Client: The target is citrate lyase acyl carrier protein from Bacillota: MKILNTAVAGTLESSDVYVKVEPSDTLEISIESVVYNQFAEEIRASVESVLNELGVESGKISINDKGAIDCVIQARVETAIKRAGGNH

The starting nanobody, numbered sequentially, is: QVQLQESGGGLVQAGGSLRLSCAASGNVDSDNPYGWYRQAPGKEREFVAAITSNGSAGYADSVKGRFTISRDNAKNTVYLQMNSLKPEDTAVYYCASIHNYYWGQGTQVTVSS

Co-folded model of the target and the binder:
């Protein structure tokens, strides 16, 4: 899949994650989290797992995590990417 | 498969303290991080605290300085020490295994004014 448009998913509410995706020629993952110092690598791995599963090779993925468990992070990233495809 | 059982909830006066426990059993992985979440009647579940396998802890802003998460890997148990409790802390508290999304059944905490 390709990130063709800017899209968002999720919320900034507690136990959720807010995901923004934007078109880019490079692949960039930017992470903010209430538990960043403890969990940044694990959050990145969860995001990368979704990107690999969907075949996304480029784009800017911005994560603002408010304490979400891994399956919520993955669900919001997938939703944002699907919204960013626009036509399908 | 992992099972999580919370205990230690109850009724406490505002300003008081409680210590919650979460016992993990089954095929427990010592590298698994754990978290505490809570849900009050009519509200969405919210994040409270999380702890890595190495003991590094993070907290929601609403509980920083009042709550302490800790773990005892020898006992496969995670704790939540709750001090300076407020009526707003009234909720069912859930323990969660963060990587593999196992949840406990919850323990009720009620803080009277």
């Amino acid at each position: 899949m390709k990130i063709l448009n800017t899209a968002v998913a999720g919320t900034l509410e507690s136990s959720d994650v807010y995901v923004k995706v934007e078109p880019s020629d490079t692949l960039e993952i930017s992470i903010e989290s209430v538990v960043y110092n403890q969990f940044a690598e694990e959050i990145r791995a969860s995001v990368e797992s979704v990107l690999n599963e969907l075949g996304v090779e480029s784009g800017k993925i911005s994560i603002n995590d408010k304490g979400a468990i891994d399956c919520v992070i993955q669900a919001r990233v997938e939703t944002a990417i699907k919204r960013a495809g626009g036509n399908h | 498969q992992v099972q999580l059982q919370e205990s230690g909830g109850g009724l406490v006066q505002a300003g008081g303290s409680l210590r919650l426990s979460c016992a993990a059993s089954g095929n427990v992985d010592s590298d698994n991080p754990y978290g505490w979440y809570r849900q009050a009647p009519g509200k969405e579940r919210e994040f409270v605290a999380a702890i890595t396998s190495n003991g590094s802890a993070g907290y929601a802003d609403s509980v920083k300085g009042r709550f302490t998460i800790s773990r005892d890997n020898a006992k496969n148990t995670v704790y939540l020490q709750m001090n300076s409790l407020k009526p707003e802390d009234t909720a069912v508290y859930y323990c969660a295994s963060i990587h593999n999304y196992y949840w406990g059944q919850g323990t009720q905490v009620t803080v009277s004014s």

Consultant: All structures and binding effects here are model predictions, and experiments might show something different.

Client: What does I51L do in the binder's CDR2?

Consultant: The starting design has no reliable pose, so I51 has no contacts to assign. The replacement ranks worse. The pose stays uncertain, leaving the drop unexplained.

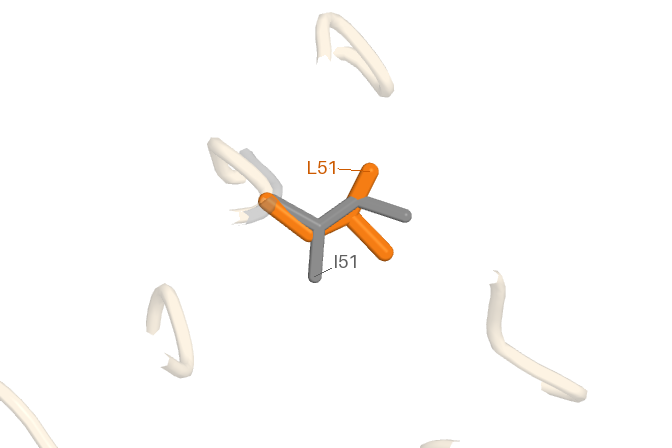
I51L, with the old binder laid onto the new pose, old side chain gray and new orange; target residues, blue in close-ups, are too distant to draw. These views use one predicted model apiece and draw its polar contacts as dashes; some don't hold up in repeat predictions, and the text doesn't count them.

Client: And T52S with G58H, also in CDR2?

Consultant: Neither original residue has a known partner. This design comes out behind the start in the prediction, again without a dependable pose to show why.

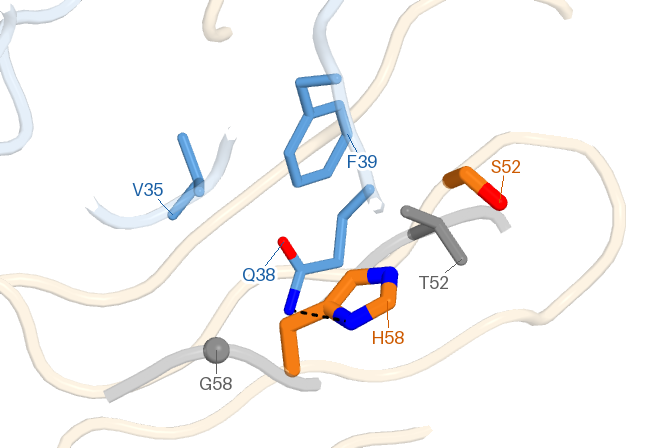
T52S and G58H, with target V35, Q38 and F39.

Client: What about A50L and I51P in CDR2, plus I98V in CDR3?

Consultant: Their starting contacts are equally unknown. The combination probably ranks worse, and its placement remains unresolved. Proline might strain the strand at 51, but that is conjecture.

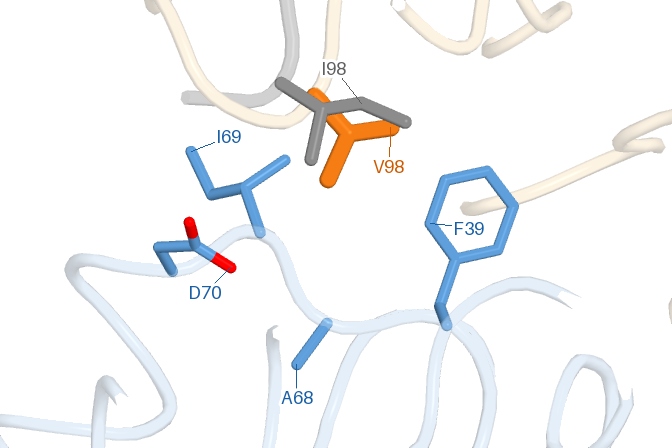
I98V, with target F39, A68, I69 and D70.

Client: Suppose CDR2 takes T52A, S56Y and Y59F?

Consultant: Again there are no trustworthy contacts to begin with. Predicted affinity falls, and no clear pose emerges to explain it. The start remains the best design so far.

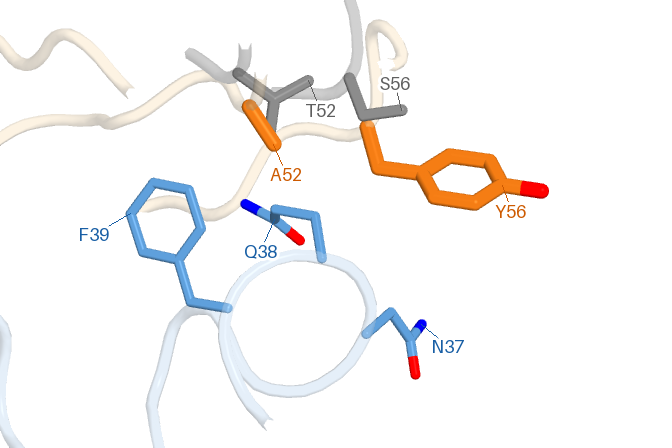
T52A and S56Y, with target N37, Q38 and F39.

Client: How does I98W fare in CDR3?

Consultant: I98 has no established contacts. Its replacement is predicted to boost binding greatly, and is carried forward. A confident pose appears, with W98 against the target's helical F39, E42, I43, D70 and I73 and loop residue I69. It hydrogen-bonds to the backbone of target A68, and its own backbone pairs with that of D70. The broad indole probably fills a largely hydrophobic site between the helices, while offering a hydrogen-bond donor that isoleucine's side chain lacks.

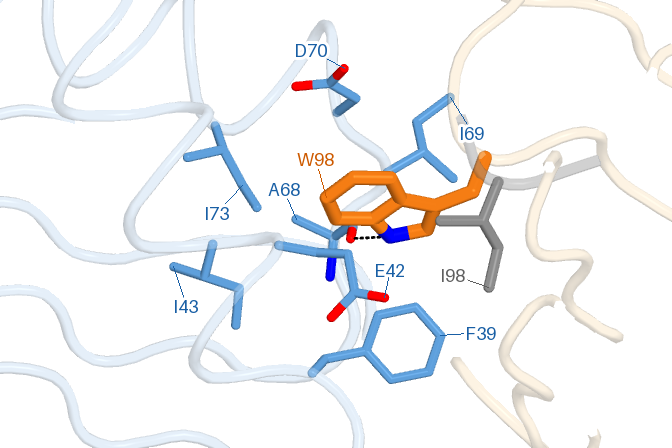
I98W, with target F39, E42, I43, A68, I69, D70 and I73.

Client: What if we add P33S in CDR1, and T52N and A57G in CDR2?

Consultant: P33 rests on target F39, T52 on Q38 and F39, and A57's backbone hydrogen-bonds to Q38. The trio ranks better and joins the best design so far. Those contacts persist, and N52 adds a hydrogen bond to Q38's backbone, though binder S56 loses its packing on Q38 and binder H99 its bond to D70. Asparagine's amide may suit that exposed backbone, but the credit cannot be divided.

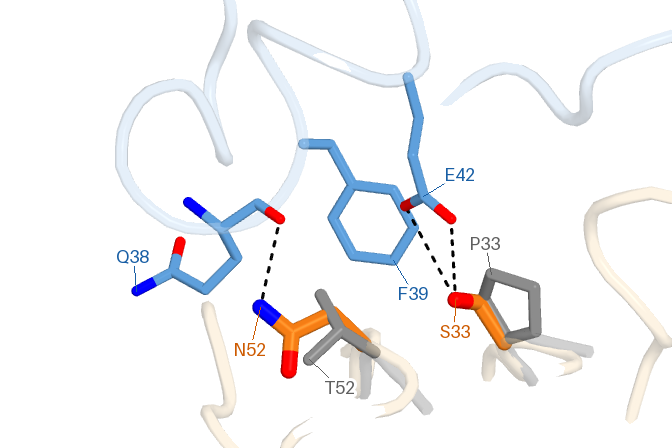
P33S and T52N, with target Q38, F39 and E42.

Client: What happens with S56D in CDR2 and A96F in CDR3?

Consultant: S56 grazes target Q38, and A96 grazes I69. The pair comes out far behind in the prediction. D56 changes little and F96 presses on I69, but the binder's W98 loses I43 and both hydrogen bonds. The added ring plausibly nudges the tryptophan out of its seat.

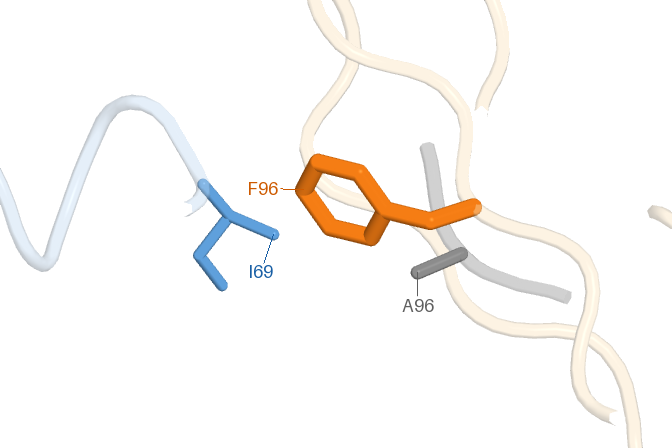
A96F, with target I69.

Client: And N52S, S56D and W98M together?

Consultant: N52 has its hydrogen bond to target Q38 and lies against Q38 and F39; S56 only brushes Q38; W98 fills the site between the helices. These replacements are predicted to diminish binding. S52 retains only F39, and M98 only I69 and the backbone bond to D70. D56 now leans on Q38 and binder H99 regains its bond to D70, apparently too little to compensate. Methionine probably cannot cover the surface an indole does.

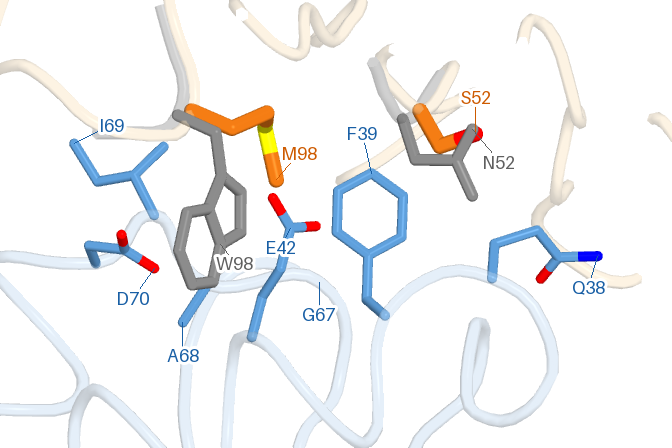
W98M and N52S, with target Q38, F39, E42, G67, A68, I69 and D70.

Client: What about S97K and H99F, flanking the tryptophan?

Consultant: S97 lightly touches target I69, and H99 skims E42 and D70. The design ranks worse. K97 finds no lasting partner, while F99 settles against both acidic residues. A nonpolar ring may be a poor neighbor for carboxylates, though the lysine could also be responsible.

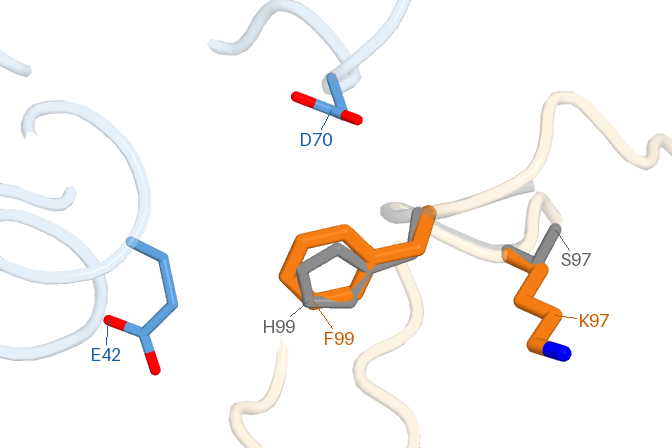
H99F and S97K, with target E42 and D70.

Client: Does S56N alone matter?

Consultant: S56 has just its glancing contact with target Q38. The replacement is predicted to be neutral and is not kept. N56 touches Q38 just as lightly, suggesting a peripheral position.

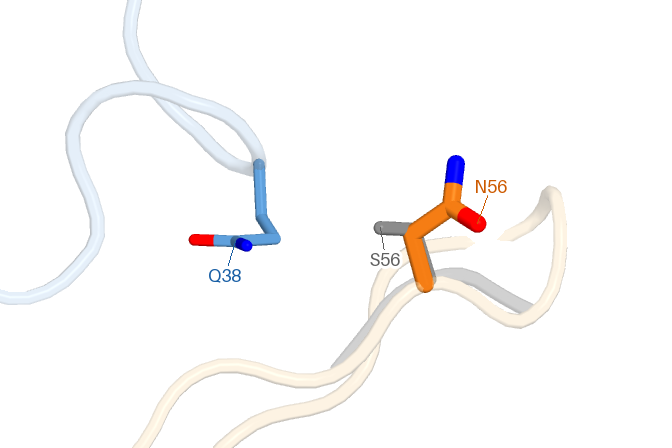
S56N, with target Q38.

Client: How about G57T, G58L and W98L?

Consultant: G57's backbone bonds to target Q38, G58 sits at the edge of V35 and Q38, and W98 makes its extensive contacts between the helices. Predicted affinity falls sharply, and the pose becomes unreliable. Losing the indole is a likely cause, although replacing the glycines could also distort CDR2.

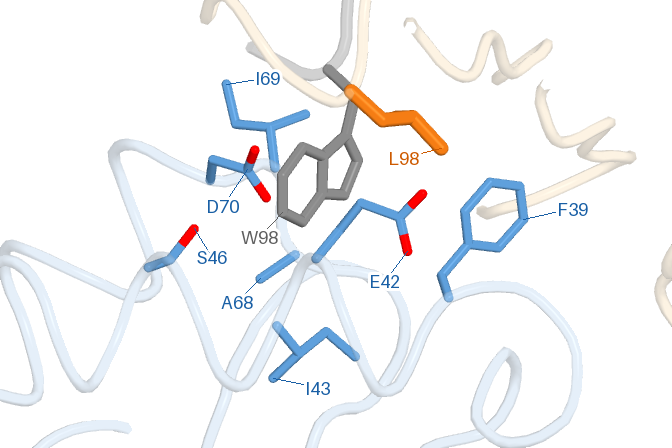
W98L, with target F39, E42, I43, S46, A68, I69 and D70.

Client: What comes of I51R in CDR2 with Y101F in CDR3?

Consultant: I51 scarcely reaches target F39, while Y101 lies against C71. This design ranks far worse, and no confident placement survives. Position 51 usually points into a nanobody's core, where arginine would be disruptive, but the two effects are not separated.

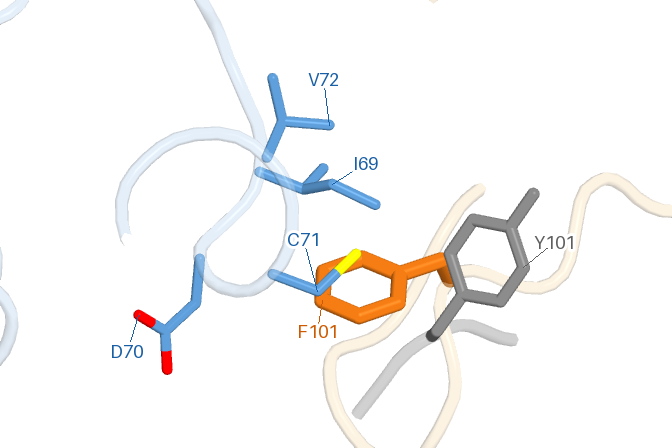
Y101F, with the variant laid onto the earlier design's pose, and target I69, D70, C71 and V72.

Client: And N54K in CDR2 with Y101G?

Consultant: N54 has no consistent target contact, and Y101 has its contact with C71. The pair comes out ahead in the prediction, so both enter the best design so far. K54 also has no steady partner, and G101 merely brushes target I69. The contacts do not explain the gain. Lysine might complement the nearby acidic surface, or glycine might let CDR3 relax.

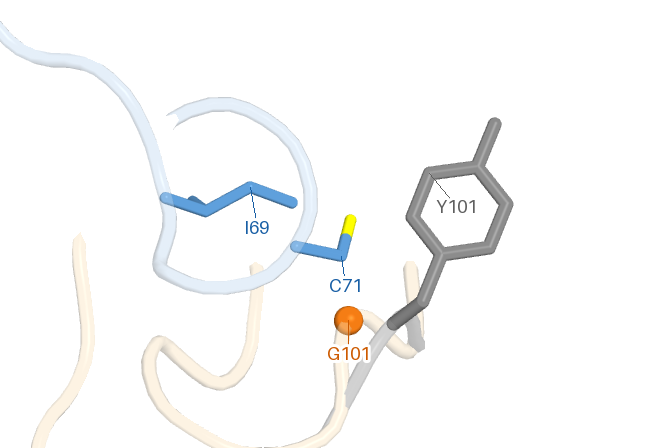
Y101G, with target I69 and C71.

Client: What does S56D do by itself?

Consultant: S56 still grazes target Q38. Predicted affinity is essentially unchanged, and serine stays. D56 makes the same faint contact, while binder N52 loses its packing against Q38. This suggests that the other replacements caused the losses in the earlier designs containing S56D.

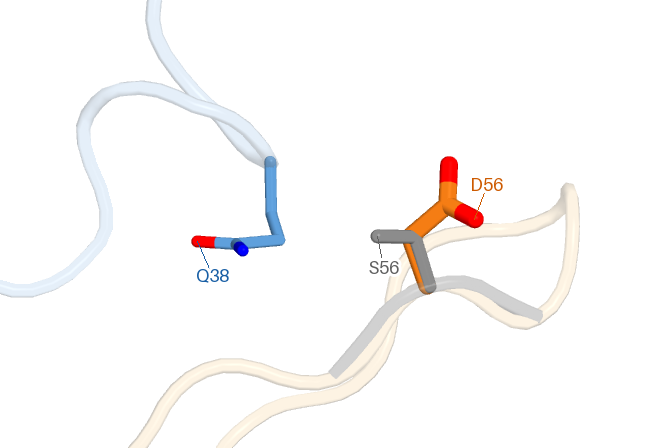
S56D, with target Q38.

Client: What about N52K with S97V?

Consultant: N52 bonds to target Q38's backbone and contacts Q38 and F39; S97 brushes I69. Together the replacements are predicted to be deleterious. K52 keeps those contacts and adds a salt bridge to target E42, but V97 has no stable contact and binder W98 loses I73. An exposed salt bridge may be worth less than a fully seated tryptophan.

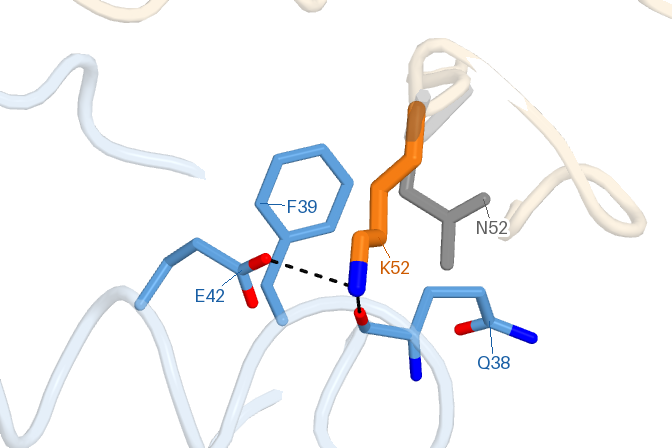
N52K, with target Q38, F39 and E42.

Client: How do A50L, W98V and H99N fare?

Consultant: A50 meets target F39, W98 occupies its usual site, and H99 now rests against E42. The design comes out far behind in the prediction. L50 reaches target V35 and G67 as well as F39, and binder S33 gains a hydrogen bond to E42. However, V98 keeps only I69 and the backbone bond to D70, N99 just skims E42 and D70, and binder N52 loses packing against Q38. Extra contacts elsewhere seem unable to make up for the indole.

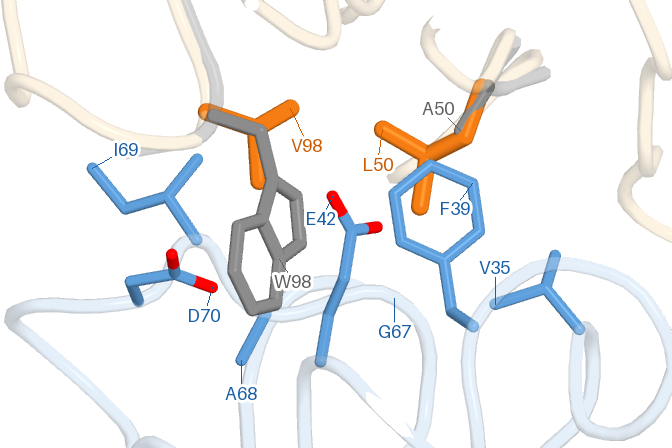
W98V and A50L, with target V35, F39, E42, G67, A68, I69 and D70.

Client: Does G101A make a difference?

Consultant: G101 is only in marginal contact with target I69. The design ranks about the same, so glycine stays. A101 grazes I69 and C71, suggesting there is room for a methyl group but little to gain from it.

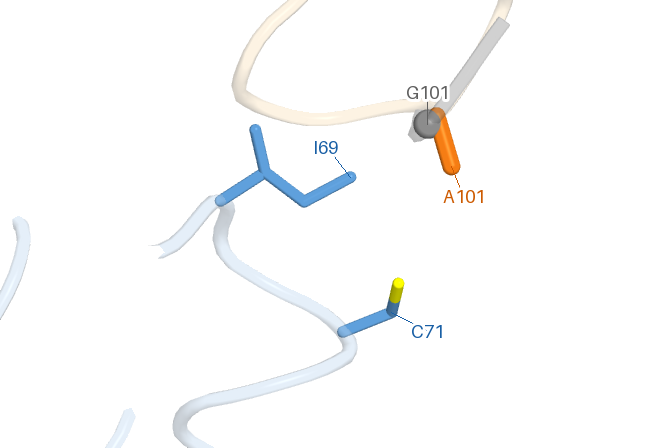
G101A, with target I69 and C71.

Client: And G58L with S97W?

Consultant: G58 lies just within reach of target V35 and Q38, and S97 of I69. The pair is predicted to diminish binding severely, and the pose is no longer dependable. Either bulky side chain might crowd a close approach to the target.

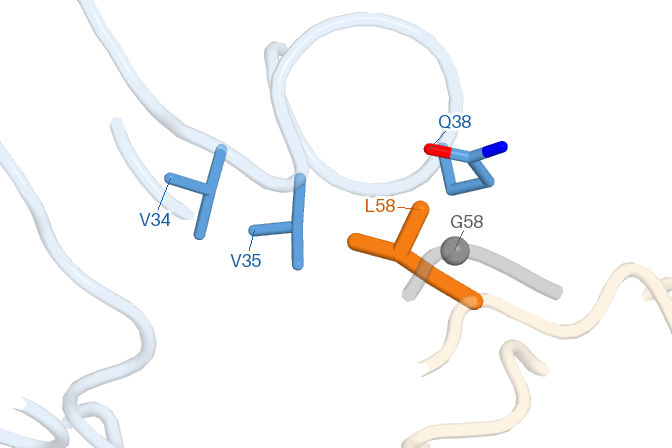
G58L and S97W, with target V34, V35 and Q38.

Client: Which design is best overall?

Consultant: The one carrying P33S, T52N, N54K, A57G, I98W and Y101G. It ranks far better than the start and has a confident predicted interface: QVQLQESGGGLVQAGGSLRLSCAASGNVDSDNSYGWYRQAPGKEREFVAAINSKGSGGYADSVKGRFTISRDNAKNTVYLQMNSLKPEDTAVYYCASWHNGYWGQGTQVTVSS

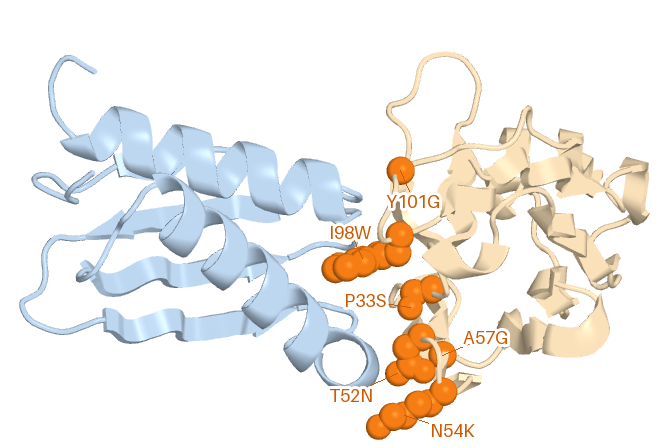
The final complex, target pale blue and binder pale orange, with side chains that differ from the start as orange spheres.

Client: What does this target want from a binder?

Consultant: Above all, the predictions favor tryptophan at binder position 98, lying among target F39, E42, I43, I69, D70 and I73 and hydrogen-bonding to the A68 and D70 backbones. Around target Q38 and F39 they favor compact residues: S33, A50, N52 with its amide, and G57 with its backbone bond. Polar H99 sits against target E42.

The binder's framework supplies the rest, though no replacement tests it. Aromatic Y37 and W103 meet target I69, and Y37 also contacts S15 and bonds to G67's backbone. F47 covers target S15, V34, V35 and G67, while the backbones of R45 and F47 bond to S15 and S14, respectively.

Binder position 56 tolerates serine, asparagine or aspartate, and 101 accepts glycine or alanine. The predictions disfavor smaller side chains at 98, replacing I51, and added bulk at 50, 58, 96 or 97, although most of that evidence comes from combined replacements. They give no reason to seek a new contact at the expense of the tryptophan's fit.